# Nanobody mutants against a Streptomonospora DUF5753 domain-containing protein

Target sequence: MLPVTHLFGHIMALLHATPDAVIAVSDDGTVRICPRSEVAAGEHAVYSRDRMLSEGLVFTPAALEALAARITAKLSDWELVA

Starting nanobody, numbered sequentially: QVQLVESGGGLVQPGGSLRLSCAASGSIADYSFMGWYRQAPGKQRELVAHITDDGITLYADSVKGRFTISRDNAKNTVYLQMNSLKPEDTAVYYCNEHSVHYSGPSRTHIDVTESWGQGTQVTVSS

Predicted complex (target, then binder):
């Protein structure tokens, strides 16, 4: 569904986003970062800057890969349920 | 569109060293993240090292202490110094770049684009 390397780029970019930013993923797999209030119909907010900071995400390859896999699994579950 | 050109691969004996270079050219983003991935035959491409434009580094556990990533922002070039090379380091090494683009009201939207080099072969063999 999503290339893990593409998601890594967005996770890294979230550090430079506004405090209210989220990673939003469209049904077609398009990924962008925007404020939570601007997530569009047909997009899913899959991770947030607030959550990243509150969870204390450690920037290691293993932690980033685990996060990317978790996000990818949630998107697959939503597509199966939807 | 960013173009990436790798160089510095080759054949080396175990315990040897190589230095890879990746020069980026083309459209300049507000900032970028650059890194190296590798792929051995029959295996998935894996992250080796990554560096932000402000110098924060990230390494795979398998290369920590042996490999060093660095960046020359004036040349838009990233380097991978590979020391104490082992046969399991044999792979095609790919340079990767993520460009961060701001847009939208008050530059609150971020789009990230990804670019790949064509790869450079590293072979570690007796």
């Amino acid at each position: 569904m999503l290339p893990v390397t593409h998601l890594f780029g967005h996770i890294m970019a979230l550090l430079h986003a506004t405090p209210d930013a989220v990673i939003a993923v469209s049904d077609d797999g398009t990924v962008r970062i925007c404020p939570r209030s601007e997530v569009a119909a047909g997009e899913h907010a899959v991770y947030s800057r607030d959550r990243m900071l509150s969870e204390g995400l450690v920037f290691t390859p293993a932690a980033l890969e685990a996060l990317a896999a978790r996000i990818t699994a949630k998107l697959s579950d939503w597509e199966l349920v939807a | 569109q960013v173009q990436l050109v790798e160089s510095g691969g080759g054949l080396v004996q175990p315990g040897g060293s190589l230095r890879l270079s990746c020069a980026a050219s083309g459209s300049i983003a507000d900032y970028s993240f650059m890194g190296w991935y590798r792929q051995a035959p029959g295996k998935q491409r894996e992250l080796v090292a990554h560096i932000t434009d402000d110098g924060i580094t990230l390494y795979a556990d398998s290369v920590k202490g042996r490999f060093t990533i660095s960046r020359d922002n004036a040349k838009n070039t990233v380097y991978l110094q590979m020391n104490s090379l082992k046969p399991e380091d044999t792979a095609v090494y790919y340079c990767n770049e993520h460009s961060v683009h701001y847009s939208g009201p008050s530059r609150t939207h971020i789009d990230v684009t990804e670019s790949w080099g064509q790869g450079t072969q590293v072979t570690v063999s007796s």

All structures and binding changes here were computationally predicted, not measured.

## Y59F/I110F

For the binder carrying Y59F/I110F, predicted association with the target was strongly disfavored relative to the starting design, which remained the running best. In CDR3, I110 had packed against target A17 and I33 and shared a backbone hydrogen bond with I33, whereas Y59 in CDR2 had only grazed target P61. The mutant had no reliable pose, but a phenyl ring may have been too bulky at 110.

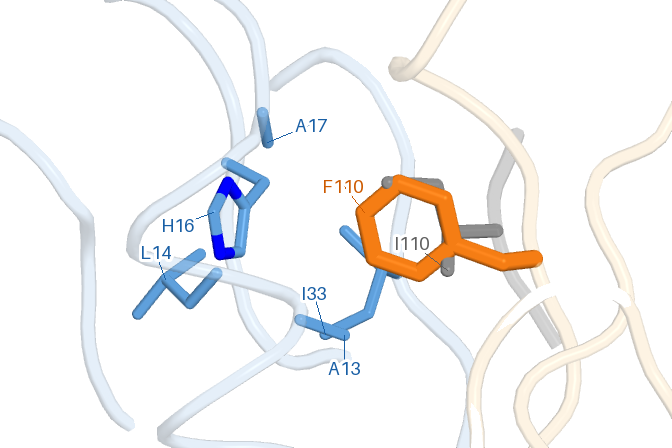
Binder I110F near target A17 and I33, with the old side chain in gray, the new one in orange and target residues in blue. Throughout, dashed lines are the polar contacts of just the one model drawn; the text counts only contacts that most of the models share.

## L58F/T108I

The predicted outcome of L58F/T108I was a large loss of binding. L58 in CDR2 had rested on target F59, T60 and P61, and T108 in CDR3 on target T18 and P35. Both mutations added hydrophobic bulk, but without a dependable structure the loss could not be traced to either.

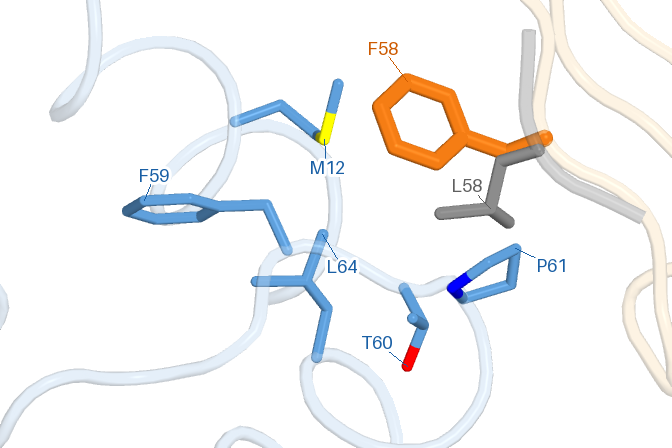
Binder L58F beside target F59, T60 and P61.

## Y31S/Y102N

The outcome of Y31S/Y102N for modelled engagement of the target was a loss. Y31 in CDR1 had packed on target H16, which Y102 in CDR3 also brushed. The new pose was uncertain, though two smaller polar side chains would plausibly have left that histidine less covered.

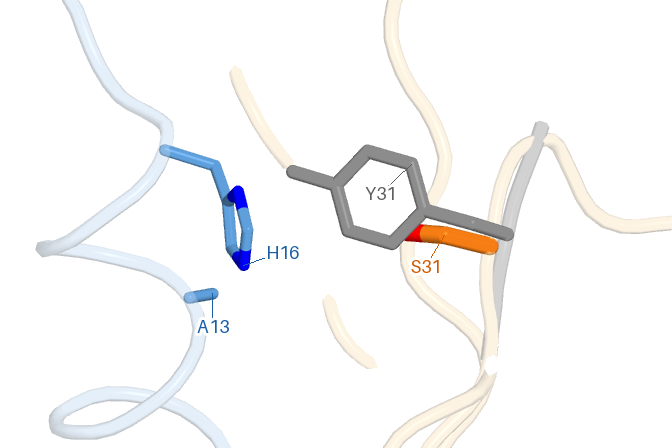
Binder Y31S with target A13 and H16.

## F33Q/V112E

In the F33Q/V112E variant, predicted recognition of the target was much poorer. F33 in CDR1 had lain against target M12, and V112 in CDR3 against target G9 and H10. No convincing complex emerged, perhaps because an amide and a charge were costly to bury on this helix.

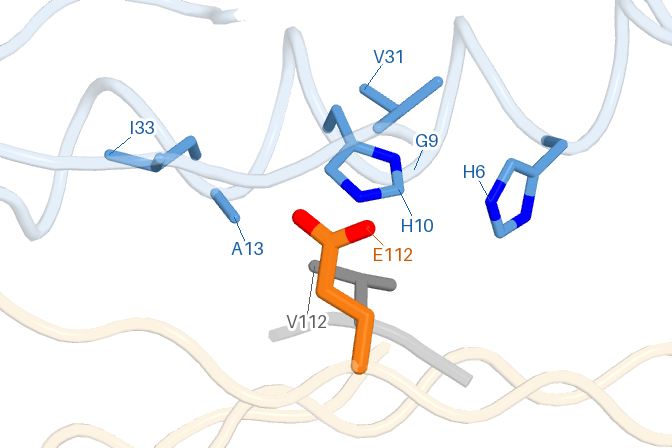
Binder V112E near target G9 and H10, overlaid on the earlier design's pose.

## F33Q/I110Q

With F33Q/I110Q, computed association was strongly disfavored relative to the running best. Glutamines replaced the nonpolar side chains that had met target M12, A17 and I33. The binder could not be placed reliably, and lost hydrophobic packing was a likely reason, although neither mutation was tested alone.

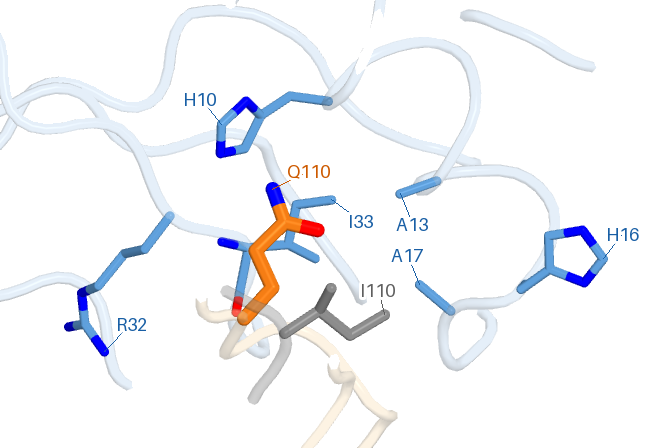
Binder I110Q near target A17 and I33, overlaid on the earlier design's pose.

## H98F/H109R

H98F/H109R brought a large loss of predicted binding. In CDR3, H98 had hydrogen-bonded to the backbone of target T5 and packed on G9, while H109 had hydrogen-bonded to target R32 and E38 and packed on C34. The mutant's pose was unresolved. Phenylalanine could not have kept the side-chain hydrogen bond, and arginine may have been repelled by target R32.

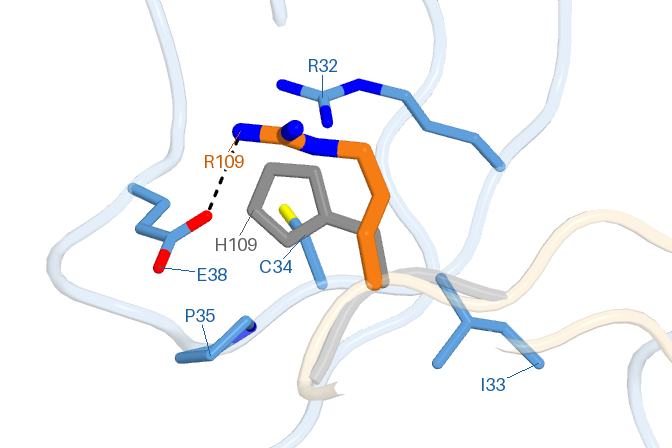
Binder H109R with target R32, C34 and E38.

## I110V/V112S

For modelled engagement of the target, I110V/V112S was a major loss. These mutations trimmed the CDR3 side chains facing target A17 and I33, and G9 and H10, respectively. No trustworthy pose was found, but the result suggested that this stretch needed its nonpolar volume.

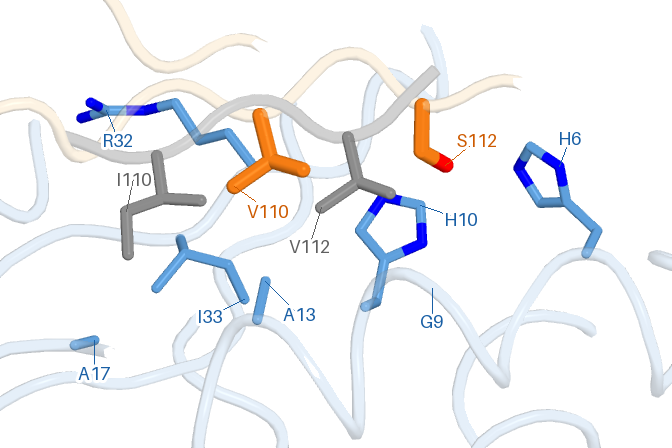
Binder I110V/V112S among target G9, H10, A17 and I33.

## Y102D/E114T

In the Y102D/E114T variant, recognition was predicted to be far poorer. Binder Y102 had been marginal to target H16, but E114 in CDR3 had both packed on and hydrogen-bonded to target T5. Threonine may have been too short to do the same, though the uncertain pose left this open.

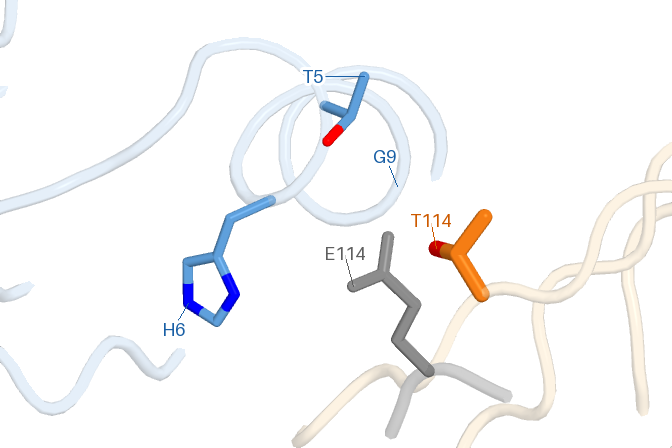
Binder E114T with target T5, H6 and G9.

## Y31I/T108R

For the binder carrying Y31I/T108R, predicted association was strongly favored over the running best, and both mutations were carried forward. I31 packed on target H16 as the tyrosine had. R108 gave up the threonine's contact with target T18, kept P35 and formed a salt bridge with E38. Binder H109 lost its hydrogen bond to target R32. The new charge pair was the most visible explanation for the gain, although I31 may have contributed.

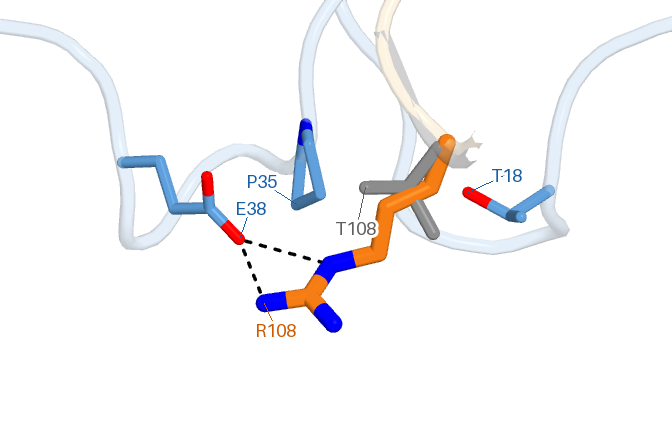
Binder T108R with target T18, P35 and E38.

## F33Y/R108H

The computed outcome of F33Y/R108H was a large loss of binding. Binder F33 by then packed on target M12, A13 and H16, and tyrosine kept these contacts while adding a hydrogen bond to H16. Binder H108 still touched target P35 but made no salt bridge with E38. Being shorter and mostly neutral, histidine was probably a poor partner for the glutamate, though a cost from the added hydroxyl could not be excluded.

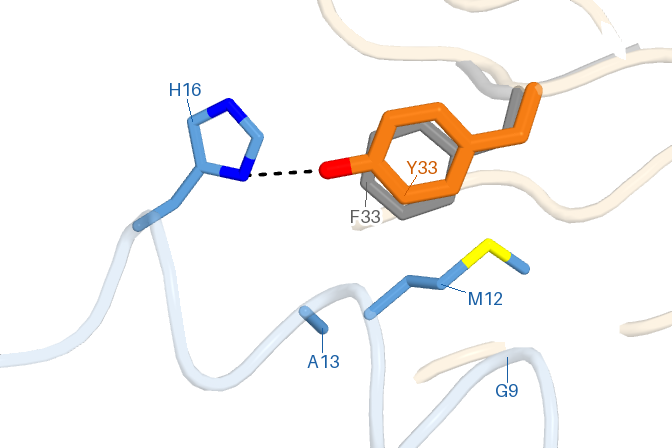
Binder F33Y with target M12, A13 and H16.

## I110Y/E114N

The outcome of I110Y/E114N for predicted engagement was a steep loss. A large ring replaced the isoleucine against target A17 and I33, and a shorter, neutral side chain replaced the glutamate bonded to target T5. No firm pose resulted, so crowding at 110 and lost reach at 114 both remained possible.

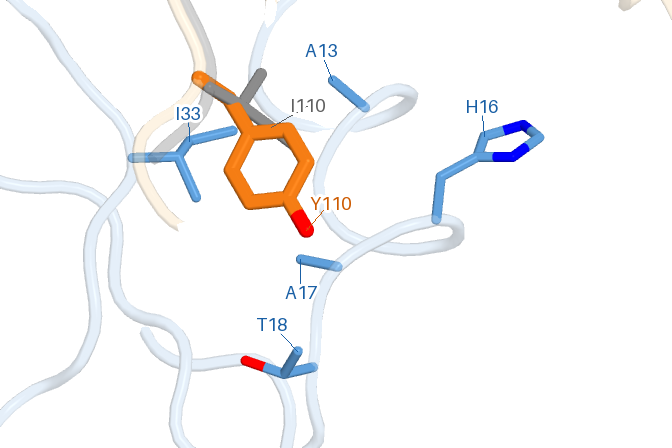
Binder I110Y near target A17 and I33.

## F33K/V100I

In the F33K/V100I variant, modelled recognition was much poorer. V100 in CDR3 had only skimmed target A13, whereas F33 had covered M12, A13 and H16. The complex was not reliably predicted, but placing a charge on that largely nonpolar patch seemed the likelier problem.

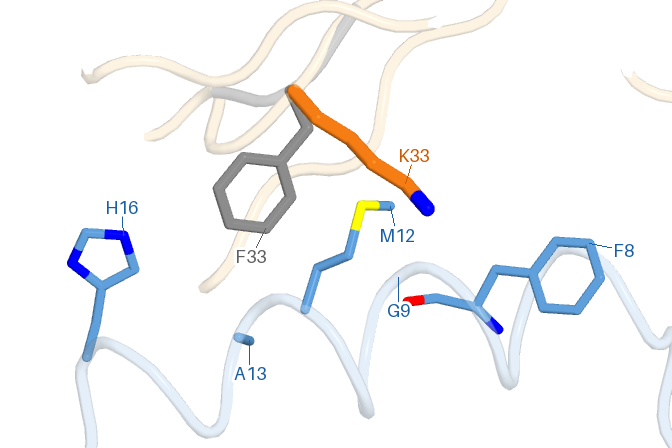
Binder F33K near target M12, A13 and H16, overlaid on the earlier design's pose.

## Y59M/V100A

With Y59M/V100A, predicted association was on par with the running best, and the mutations were not kept. Binder positions 59 and 100 made only glancing contact with target P61 and A13, respectively, both before and after. Binder I110 gained packing on target H16. The mutated side chains appeared peripheral to the interface.

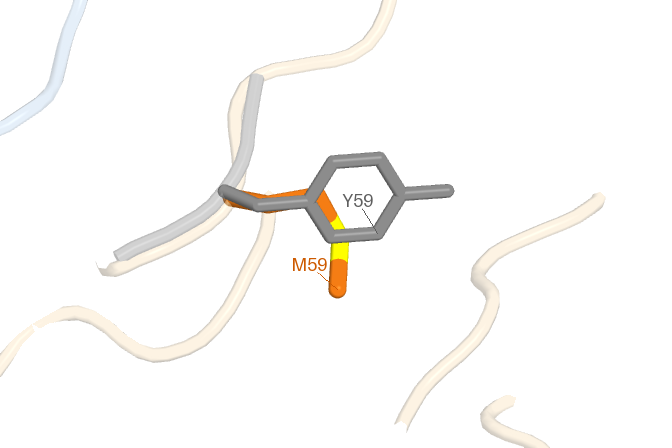
Binder Y59M, with no target residue close enough to be drawn.

## T52M/H98Y

The predicted outcome of T52M/H98Y was a gain in binding, and this mutant became the running best. T52 in CDR2 had made no consistent contact, but methionine reached target M12, L15 and F59. Y98 preserved the hydrogen bond to the target T5 backbone and extended its packing from G9 to T5 and M12. Binder I110 also picked up target H16. Together the larger side chains seemed to enclose target M12 more fully while keeping the polar contact.

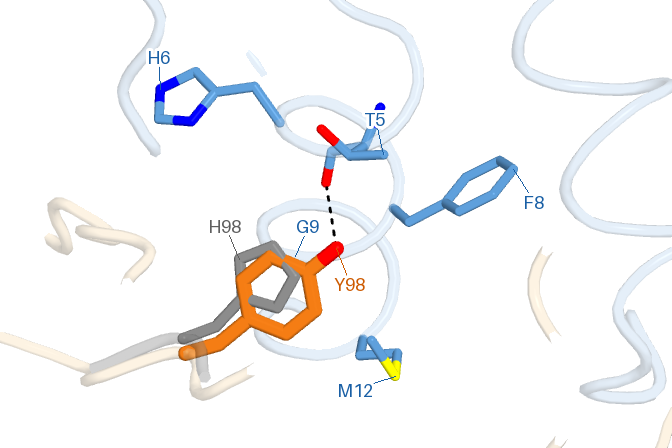
Binder H98Y with target T5, G9 and M12.

## V100M/V112Y

For computed engagement of the target, V100M/V112Y was a large loss. Binder V100 had lain at the edge of target A13, while V112 had packed on G9 and H10 and hydrogen-bonded to H10 through its backbone. The mutant had no credible pose. Tyrosine may have been too large to let CDR3 sit so close to the helix.

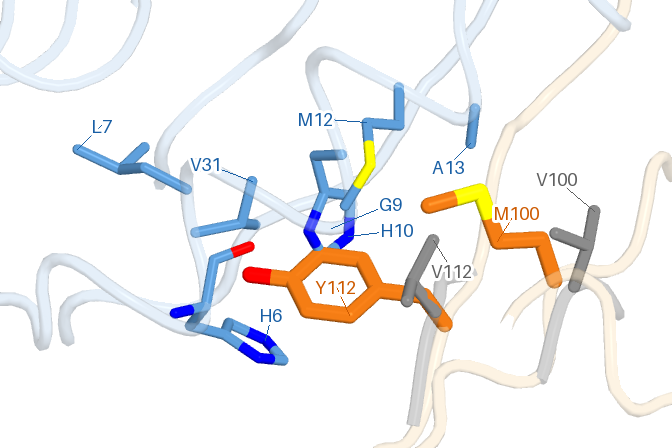
Binder V112Y/V100M near target G9, H10 and A13, overlaid on the earlier design's pose.

## F33L/Y102M

In the F33L/Y102M variant, predicted recognition was intact, and the running best was unchanged. L33 kept target M12 but lost A13 and H16, and M102 lacked the hydrogen bond that Y102 by then made to the target H16 backbone.

Elsewhere, binder H50 gained target M12, L58 gained P61, and D53 exchanged its hydrogen bond to H16 for packing. Binder M52 lost target L15, and H109 lost C34. These shifts may have balanced out, with leucine supplying enough nonpolar surface at 33.

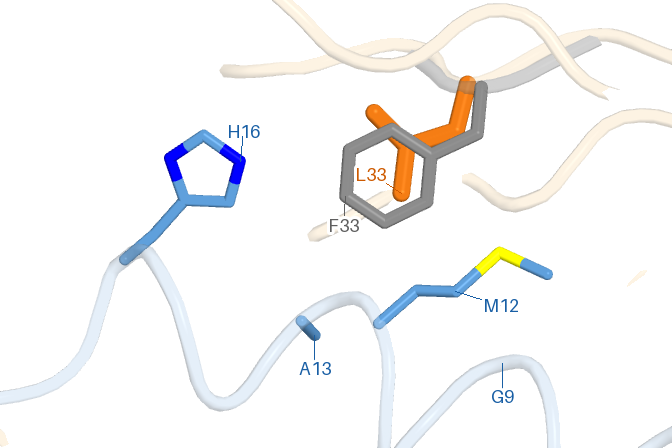
Binder F33L with target M12, A13 and H16.

## L58W/D111T

For the binder carrying L58W/D111T, modelled association was favored over the running best, and both mutations were kept. W58 retained the leucine's contacts with target F59 and T60 and added V58. In CDR3, D111 had only brushed target H10, V31 and R32, whereas threonine packed on R32.

Binder H50 gained packing on target M12 and a hydrogen bond to the F59 backbone, and A60 met target P61, although M52 lost L15. The broad indole may have seated CDR2 better on this target loop. Phenylalanine at 58 had fared badly, but alongside T108I, so aromatic character alone could not be judged.

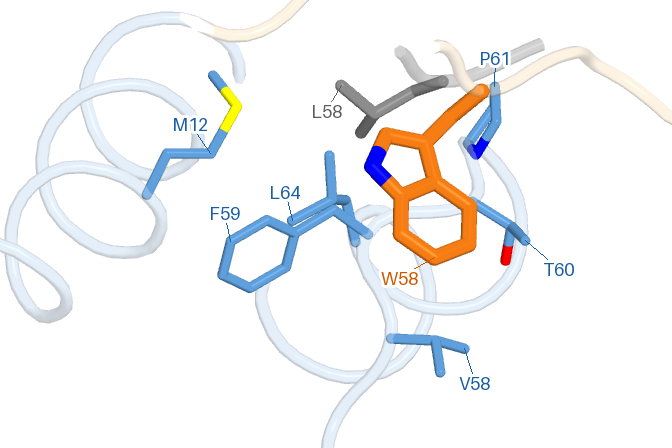
Binder L58W with target V58, F59 and T60.

## M52S/W58L

The predicted outcome of M52S/W58L was a loss of binding, and the mutant was dropped. Serine gave up the methionine's packing on target M12 and F59, and L58 rested on target P61 instead of V58, F59 and T60. Binder H50 lost its contacts with target M12 and F59, and D53 its hydrogen bond to H16. The two large side chains therefore seemed to support the surrounding CDR2 contacts, though their separate shares were unknown.

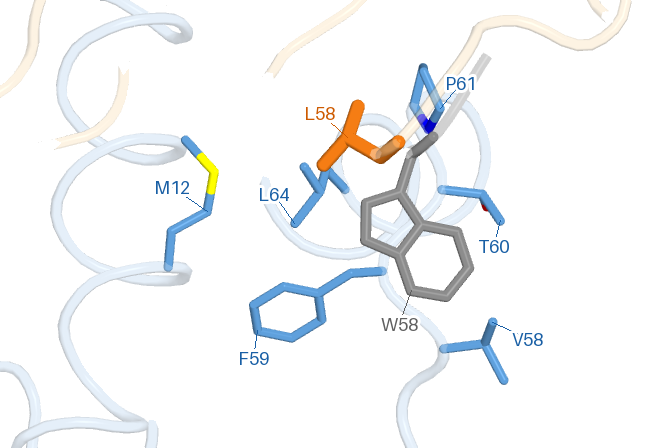
Binder W58L with target V58, F59, T60 and P61.

## Final design and target preferences

The overall best design carried Y31I/T52M/L58W/H98Y/T108R/D111T and had a confidently modelled interface, with predicted binding far better than at the start.

Final sequence: QVQLVESGGGLVQPGGSLRLSCAASGSIADISFMGWYRQAPGKQRELVAHIMDDGITWYADSVKGRFTISRDNAKNTVYLQMNSLKPEDTAVYYCNEYSVHYSGPSRRHITVTESWGQGTQVTVSS

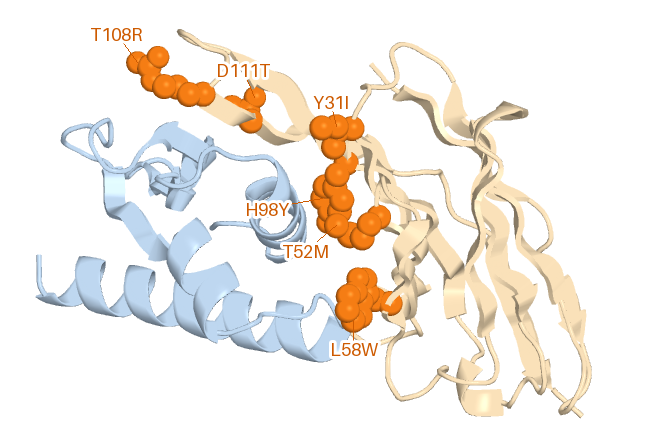
The final complex, with the target in pale blue, the binder in pale orange and side chains that differ from the start as orange spheres.

Because mutations came in pairs, preferences at single positions were inferred. Along the target helix from T5 to H16, the predictions favored nonpolar cover from binder I31, F33 or L33, M52 and Y98, centred on target M12. Target T5 was met by hydrogen bonds from binder Y98 and E114 and by framework Y37 and W116. On the target loop from V58 to T60, binder W58 was favored, with H50 bonded to the backbone.

In CDR3, the predictions favored a long positive side chain at 108 to pair with target E38, histidine at 109, and compact branched hydrophobes at 110 and 112, where the binder backbone bonded to target I33 and H10. Positions 59, 100 and 102 tolerated some substitutions without gain. The changes to avoid, judging from the disfavored mutants, were glutamine or lysine at 33, aromatic, polar or smaller residues at 110 and 112, shorter side chains at 114, and loss of bulk at 52 and 58 together.